The surface this antibody Fv covers is a patch of strands and loops, mixing aromatic, acidic and small polar side chains, on the RlpA-like protein double-psi beta-barrel domain-containing protein from Steinernema.

Target sequence: MFTFLCGVHIEQEQDGDFTYYNDAGFGACGDPIDAATEDLVAVSYEWFSTDEFPNPNNDPVCKNVCVTVSYGGKSITVPVKDKCPSCNKHHLDLSQSAFQQLADLDVGHVYGAKFTFVYCYKNV

Starting Fv: VH: QVQLQQSGAELVRAGSSVKMSCKASGYNFTYHQMNWVKQRPGQGLEWIGYIFPYNGRTSYNEKFKGKTTLTVDRSSSTAYMQLRSLTSEDAAVYFCARIFRGSGPSRSSGMGSWGQGTTLTVSS VL: DIQMTQTTSSLSASLGDRVTISCRASQDVNNFLNWYQQKPDGTVKLLIYYADYLLSGVPSRFSGSGSGTDYSLTISNLEHEDIATYFCQQKRNLPYTFGGGTKLEIK

Folding the sequences together gives this model.
């Protein structure tokens, strides 16, 4: 049985690519963030259900949702805190601190990664 | 209308410290990072760092990390920059600039509103 | 650090001319490239962000272009108010870095 979360398929691994950003401000999920120093991810706008949740703070993709990203034999898990308006579904925009755990910043854009939406905490 | 009013010109002896201010109005001060930029005559612009007023988190250009301290007073909507152990190399115009996050793609941003600058002169 | 190079440090042109100012990055900045105008009185304005997005209130005679490592600012139909120094800036990687500037004068 599939567990749907407004277009998000929990625990289904997907092919992907990732970039990074390093701004500070309020993320689309409603929290203050600092992408230079905090581990987090902005996911494609395509994962948000804007018709059902016009305020993205309330979108299920912002609620106890993390992304596990695997690349080059390394894996990290980071919370969804923001929306990437220019990303397709396969493109993650990681915080700089998260990106650095997987690749050198000089690379800028990493292809051939895998990612999976997971719950950050299992008791939900 | 966003306005950033910086403190007046400073003449300070080498070896001393100085603290300059940037008073913000026309927007919610805590929601947007405040950047600081140095301009020496004939040397262009150098990014010093930013502070996120919501929680006081900072990001510094490593070149300035031991030289500068960025702080905010949220109640007065004022950002501060302190420079320590002044030398002739610190004589410059210093700008505060508020981040602008437009409707463009990829969480793009720029320094959208600038203060008028504070001229620092260092005497021997 | 990413170095930003504006090889033309000063430029003279006539009213009504079209002018192009170049900016090159030492590595791909993925269109995280901004343009600023500094007037002779020292005031600074953001003109363009993300390579080619024009800020609200900036005249449409300003445009940005480029990708990868090579970017340009174009000013069509030059006016007296366009006398300024123009800086590019990358916001791809910390520390954010600026080009050396291109001073525009009108003959």
């Amino acid at each position: 049985m599939f567990t749907f979360l407004c277009g998000v398929h929990i625990e289904q691994e997907q092919d992907g690519d990732f970039t990074y950003y390093n701004d500070a401000g309020f993320g689309a999920c409603g929290d203050p963030i600092d992408a230079a120093t905090e581990d987090l991810v902005a996911v494609s706008y395509e994962w948000f259900s804007t018709d059902e949740f016009p305020n993205p703070n309330n979108d299920p993709v912002c609620k106890n949702v993390c992304v596990t990203v695997s690349y080059g034999g390394k894996s990290i898990t980071v919370p969804v805190k923001d929306k990437c308006p220019s990303c397709n579904k396969h493109h993650l925009d990681l915080s700089q601190s998260a990106f650095q755990q997987l690749a050198d910043l000089d690379v800028g854009h990493v292809y051939g990664a895998k990612f999976t939406f997971v719950y950050c905490y299992k008791n939900v | 209308q966003v306005q950033l009013q910086q403190s007046g010109a400073e003449l300070v002896r080498a070896g001393s410290s100085v603290k300059m201010s940037c008073k913000a109005s026309g927007y919610n001060f805590t929601y947007h990072q405040m950047n600081w930029v140095k301009q020496r005559p004939g040397q262009g612009l150098e990014w010093i760092g930013y502070i996120f007023p919501y929680n006081g988190r900072t990001s510094y250009n490593e070149k300035f990390k031991g030289k500068t301290t960025l702080t905010v007073d949220r109640s007065s909507s004022t950002a501060y920059m302190q420079l320590r152990s002044l030398t002739s190399e610190d004589a410059a115009v210093y700008f505060c600039a508020r981040i602008f996050r437009g409707s463009g793609p990829s969480r793009s941003s720029g320094m959208g509103s600038w203060g008028q600058g504070t001229t620092l002169t260092v005497s021997s | 650090d990413i170095q930003m190079t504006q090889t033309t440090s000063s430029l003279s042109a006539s009213l009504g001319d079209r002018v192009t100012i170049s900016c090159r990055a030492s590595q791909d900045v993925n269109n995280f490239l901004n343009w600023y105008q500094q007037k002779p009185d020292g005031t600074v304005k953001l003109l363009i962000y993300y390579a080619d997005y024009l800020l609200s209130g900036v005249p449409s005679r300003f445009s940005g272009s480029g990708s990868g490592t090579d970017y340009s600012l174009t000013i069509s139909n030059l006016e007296h108010e366009d006398i300024a120094t123009y800086f590019c800036q990358q916001k791809r990687n910390l520390p954010y870095t600026f080009g050396g500037g291109t001073k525009l004068e009108i003959k």

Binder residues are marked heavy or light and numbered sequentially along each chain, not by an antibody scheme; unmarked residues are the target's. All structures and changes in binding are computed, and none is confirmed by measurement. Each mutant is compared with the parent, the best design so far.

## Heavy S103D

Predicted affinity for the target improves after heavy S103D, and this mutant becomes the parent. The starting Fv has no reliable pose, whereas the mutant settles with heavy D103, in CDR-H3, grazing P85 and S86. So light a touch hardly explains the gain; the aspartate may act through the shape of the loop.

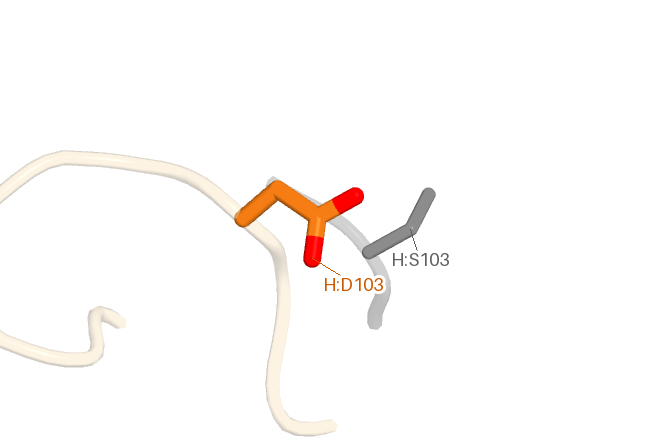
Heavy S103D, with the old side chain gray and the new one orange; target residues, blue in the close-ups, are too distant to be drawn here. Here and below, any dashes link polar atoms that lie close in one sampled model; the text follows the consensus of the predictions, so the two can differ.

## Heavy F52Y and light Y96V

With heavy F52Y and light Y96V, predicted affinity is compromised. In the parent, heavy F52 of CDR-H2 lies against A24, G25, F26 and P32, while light Y96 of CDR-L3 rests on N22 and hydrogen-bonds to it. The mutant cannot be placed with confidence. The added hydroxyl may suit that nonpolar patch poorly, and valine cannot make the tyrosine's bond, but either edit could be responsible.

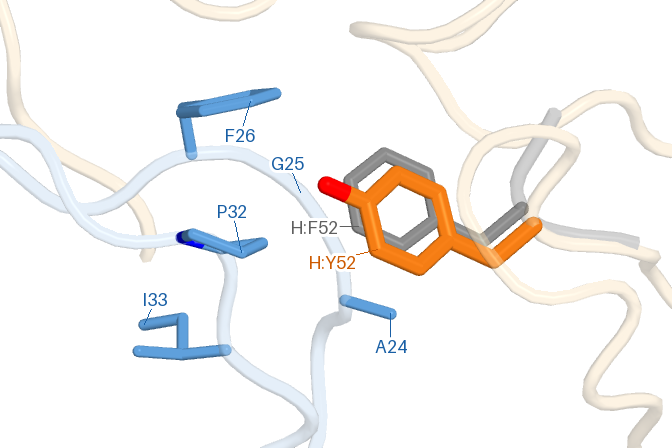
Heavy F52Y beside A24, G25, F26, P32 and I33.

## Light R92Y

The light R92Y mutant is predicted to associate far less readily than the parent. Light R92, in CDR-L3, lies along Y20 and hydrogen-bonds to it and to the backbones of Y20 and G108, while its own backbone bonds to N22. With tyrosine there is no dependable pose. A rigid ring probably cannot replace arginine's reach and its spread of hydrogen-bond donors.

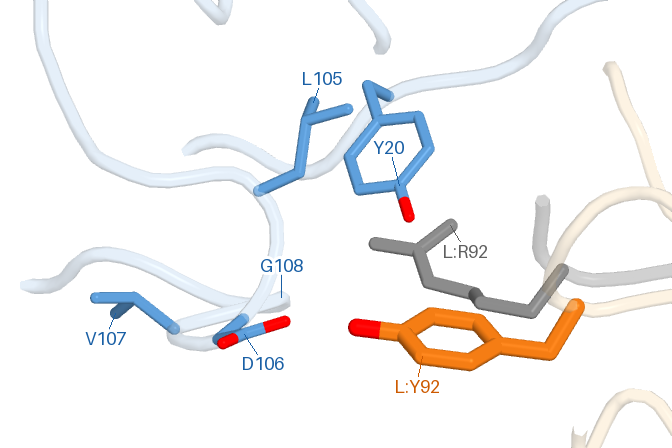
Light R92Y near Y20, V107 and G108.

## Heavy I99L and P105G

The predicted affinity conferred by heavy I99L and P105G far exceeds the parent's, and both CDR-H3 edits carry forward. Heavy I99 has no stable contact, but the leucine packs against D23. Heavy P105 sits on S86, whereas the glycine brushes D23, D82, K83 and P85.

The neighbours rearrange too. Heavy R107 gives up its packing on Y21 and D82 and its salt bridge to D82. Heavy S106 now packs on Y21, pairs backbone to backbone with K83 and hydrogen-bonds to D93. Trading proline for glycine plausibly frees the loop to seat this way, though the leucine may share the credit.

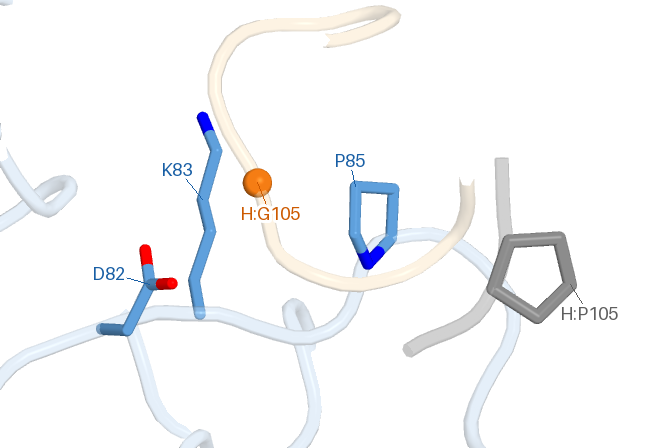
Heavy P105G near D82, K83 and P85, with the old binder laid onto the new pose.

## Heavy N28D and light L94E

After heavy N28D and light L94E, modelled affinity is reduced, so the parent stays. Heavy position 28, in CDR-H1, makes no lasting contact as either residue. Light L94, in CDR-L3, rests on N22; the glutamate does not, and heavy Y50 loses its hydrogen bond to D34. Both edits add negative charge facing an acidic surface, which might matter, but this mutant cannot separate them.

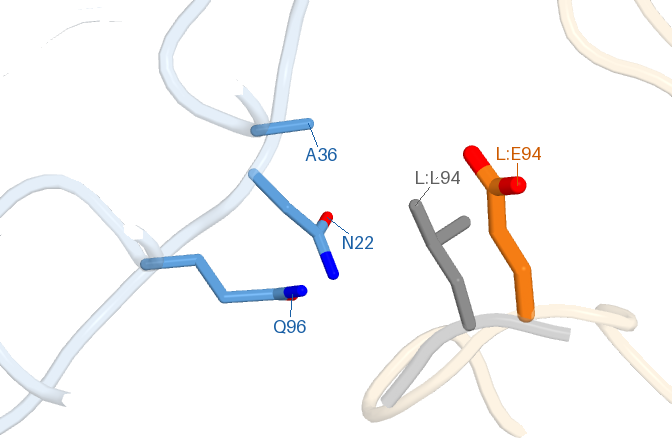
Light L94E with N22, A36 and Q96.

## Heavy S109E

Predicted affinity is essentially unaltered by heavy S109E, and the edit is not kept. The CDR-H3 serine hydrogen-bonds to D23, a poor partner for glutamate, which makes no steady contact. Light Y96 also loses its bond to N22. However, heavy S108 takes over the bond to D23 and heavy R101 packs against G25, which probably offsets the losses.

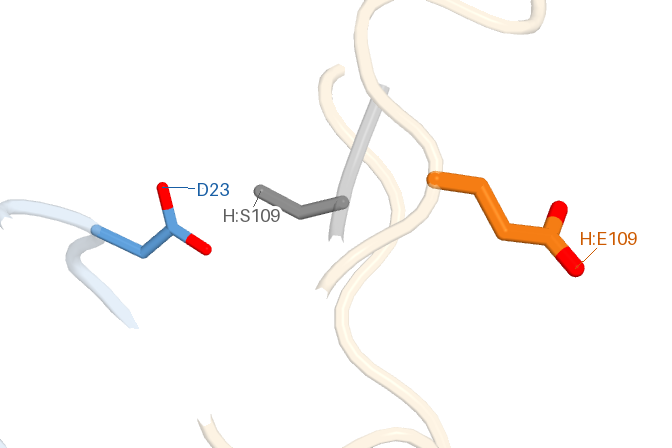
Heavy S109E next to D23.

## Light Y53T

The light Y53T mutant is expected to associate about as readily as the parent, which is retained. The CDR-L2 tyrosine only skims S86, and the shorter threonine has no lasting contact. This edge of the interface seems to contribute little.

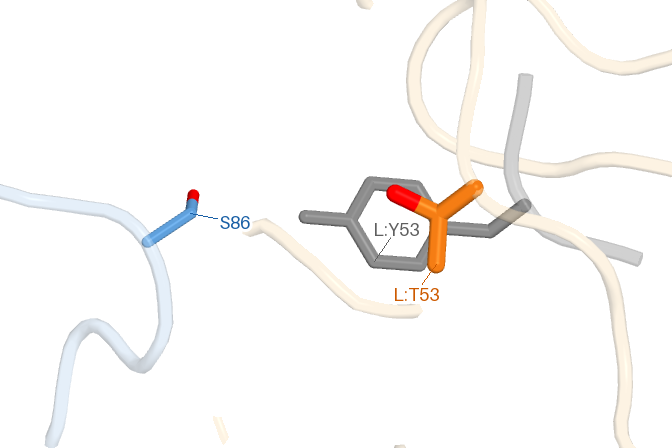
Light Y53T next to S86.

## Heavy N28D and light N30S

The computed affinity conferred by heavy N28D and light N30S trails the parent's. Heavy D28 again finds no partner. Light N30, in CDR-L1, grazes T19, G108 and H109, and serine gives that up. Such faint contacts explain little. Heavy N28D has now appeared in two weaker mutants, which makes it a suspect, although it is never tested alone.

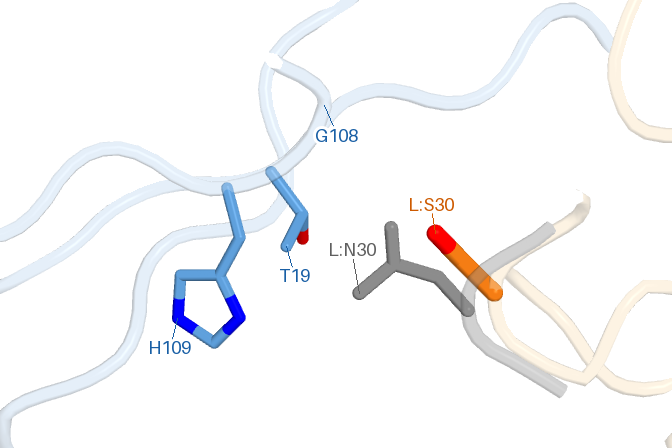
Light N30S with T19, G108 and H109.

## Light N30S and L94E

Predicted affinity after light N30S and L94E is about unchanged, and the parent stands. The light chain loses the touch of its N30 on T19, G108 and H109 and the packing of its L94 on N22, and the bond from heavy Y50 to D34 goes again. That these losses are tolerated together points further toward heavy N28D in the earlier pairs, for reasons the contacts do not show.

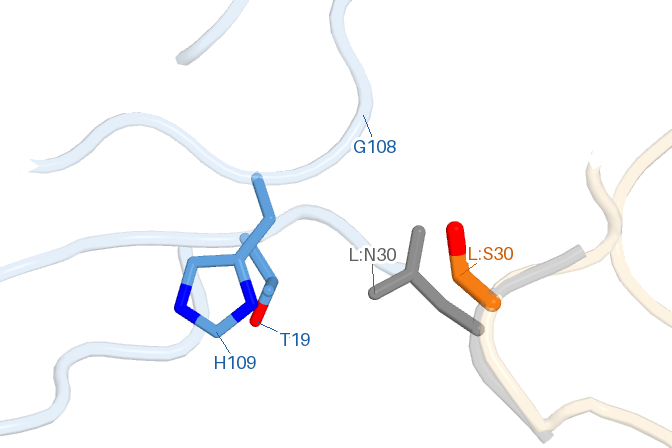
Light N30S alongside T19, G108 and H109.

## Heavy G104Y and R107Y

With heavy G104Y and R107Y, affinity is compromised in the model. Heavy G104 only brushes A28 and D82, and heavy R107 only brushes S86. The tyrosines pack more fully, heavy Y104 on A28 and P56 and heavy Y107 on S86, so more contact is no guarantee of a gain. CDR-H3 may miss the glycine's flexibility, or the arginine's positive charge near the target's aspartates.

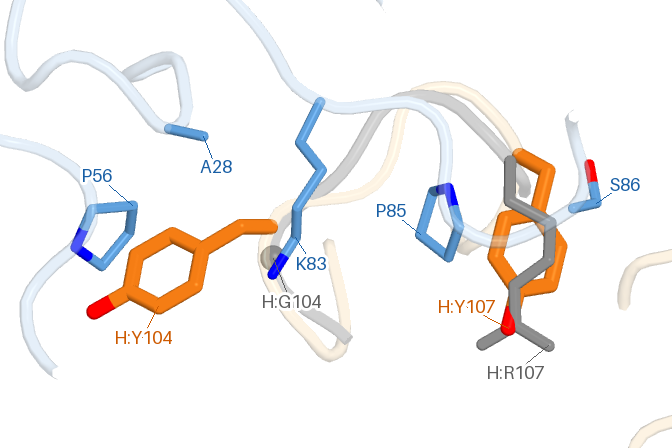
Heavy G104Y and R107Y among A28, P56, K83, P85 and S86.

## Light L94Q

The light L94Q mutant is predicted to associate less readily than the parent. The leucine's packing on N22 disappears, and glutamine offers nothing stable in return. Yet glutamate loses the same contact and is tolerated alongside light N30S, so lost packing is at best a partial explanation.

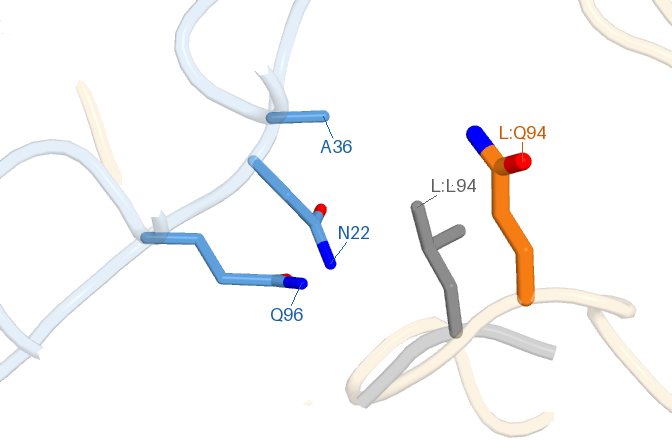
Light L94Q with N22, A36 and Q96.

## Heavy G104S and S109K

The expected affinity with heavy G104S and S109K falls below the parent's. Heavy S104 skims K83 and P85 instead of A28 and D82. Heavy K109 forms no salt bridge with D23 despite its charge; heavy S108 again inherits the serine's hydrogen bond, and light F32 comes off Y21. Both mutants that replace heavy G104 lose ground, suggesting that the loop prefers glycine, though each carries another edit.

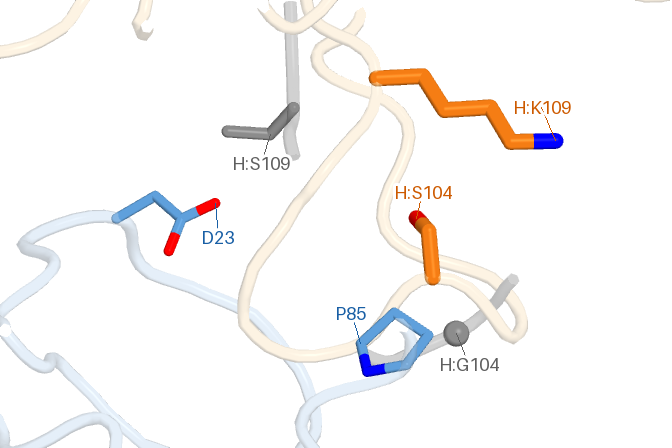
Heavy G104S and S109K with D23 and P85.

## Heavy F52G and S106G

Predicted affinity drops sharply after heavy F52G and S106G. Glycine at heavy 52 abandons the patch formed by A24, G25, F26 and P32. Heavy G106 merely grazes Y21 and D23, without the serine's packing on Y21, backbone pairing with K83 or hydrogen bond to D93. A new bond from heavy Y50 to the N22 backbone does not make up for this. Two likely anchors go at once, so their shares are unknown.

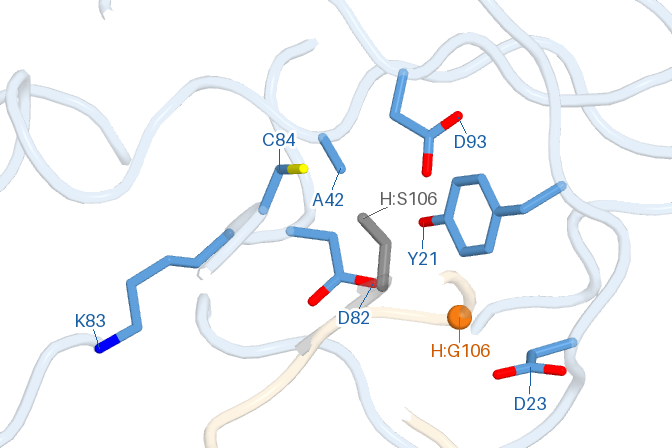
Heavy S106G surrounded by Y21, D23, D82, K83, C84 and D93.

## Heavy F100G and light L94E

With heavy F100G and light L94E, predicted affinity is improved, and both edits are kept. Heavy position 100, in CDR-H3, has no steady contact before or after. Light E94 again leaves N22, heavy Y50 loses its bond to D34, and heavy R101 loses a salt bridge to D23. These losses do not explain a gain. Since light L94E brings no improvement in its other pairings, extra freedom in CDR-H3 is an attractive explanation, but heavy F100G is not tested alone.

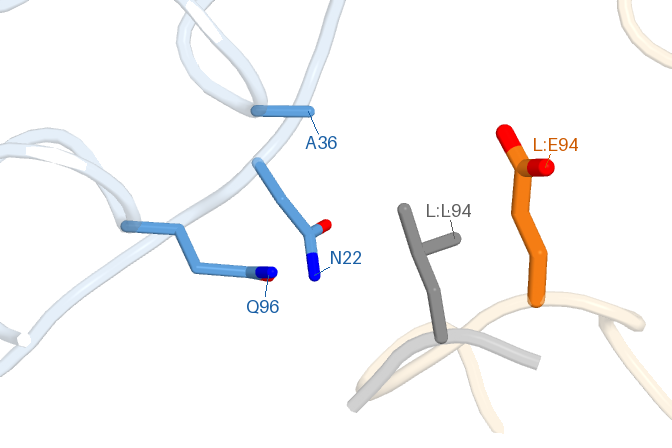
Light L94E alongside N22, A36 and Q96.

## The resulting Fv and its interface

That mutant is the best overall. It carries heavy I99L, F100G, S103D and P105G with light L94E, has a confident modelled interface, and is predicted to bind far better than the start.

Final Fv: VH: QVQLQQSGAELVRAGSSVKMSCKASGYNFTYHQMNWVKQRPGQGLEWIGYIFPYNGRTSYNEKFKGKTTLTVDRSSSTAYMQLRSLTSEDAAVYFCARLGRGDGGSRSSGMGSWGQGTTLTVSS VL: DIQMTQTTSSLSASLGDRVTISCRASQDVNNFLNWYQQKPDGTVKLLIYYADYLLSGVPSRFSGSGSGTDYSLTISNLEHEDIATYFCQQKRNEPYTFGGGTKLEIK

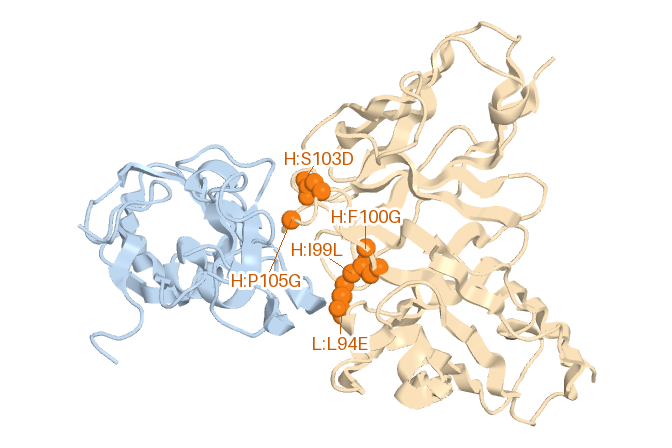
The whole final complex, target pale blue and binder pale orange, with side chains that differ from the start as orange spheres.

The predictions favor aromatic cover for the patch around F26 and P32, supplied by heavy F52 and Y54, with heavy Y31 also on F26. They favor arginine at light 92 against Y20, and a small hydroxyl side chain at heavy 106, which fits against Y21 and bonds to D93 while its backbone pairs with K83. In the final model, basic residues meet the target's aspartates: heavy R57 with D34, heavy R101 with D82, heavy R107 with D93 and light K91 with D23. Heavy Q33, heavy S109 and light N93 add hydrogen bonds to the A24 backbone, D23 and N22, respectively.

The predictions also lean toward a pliable CDR-H3, with glycines at heavy 100, 104 and 105 around aspartate at heavy 103, though the glycines are judged only in paired edits. They argue against tyrosine at light 92, glutamine at light 94 and stripping heavy F52 and S106 together, and more tentatively against aspartate at heavy 28 or added bulk at heavy 104.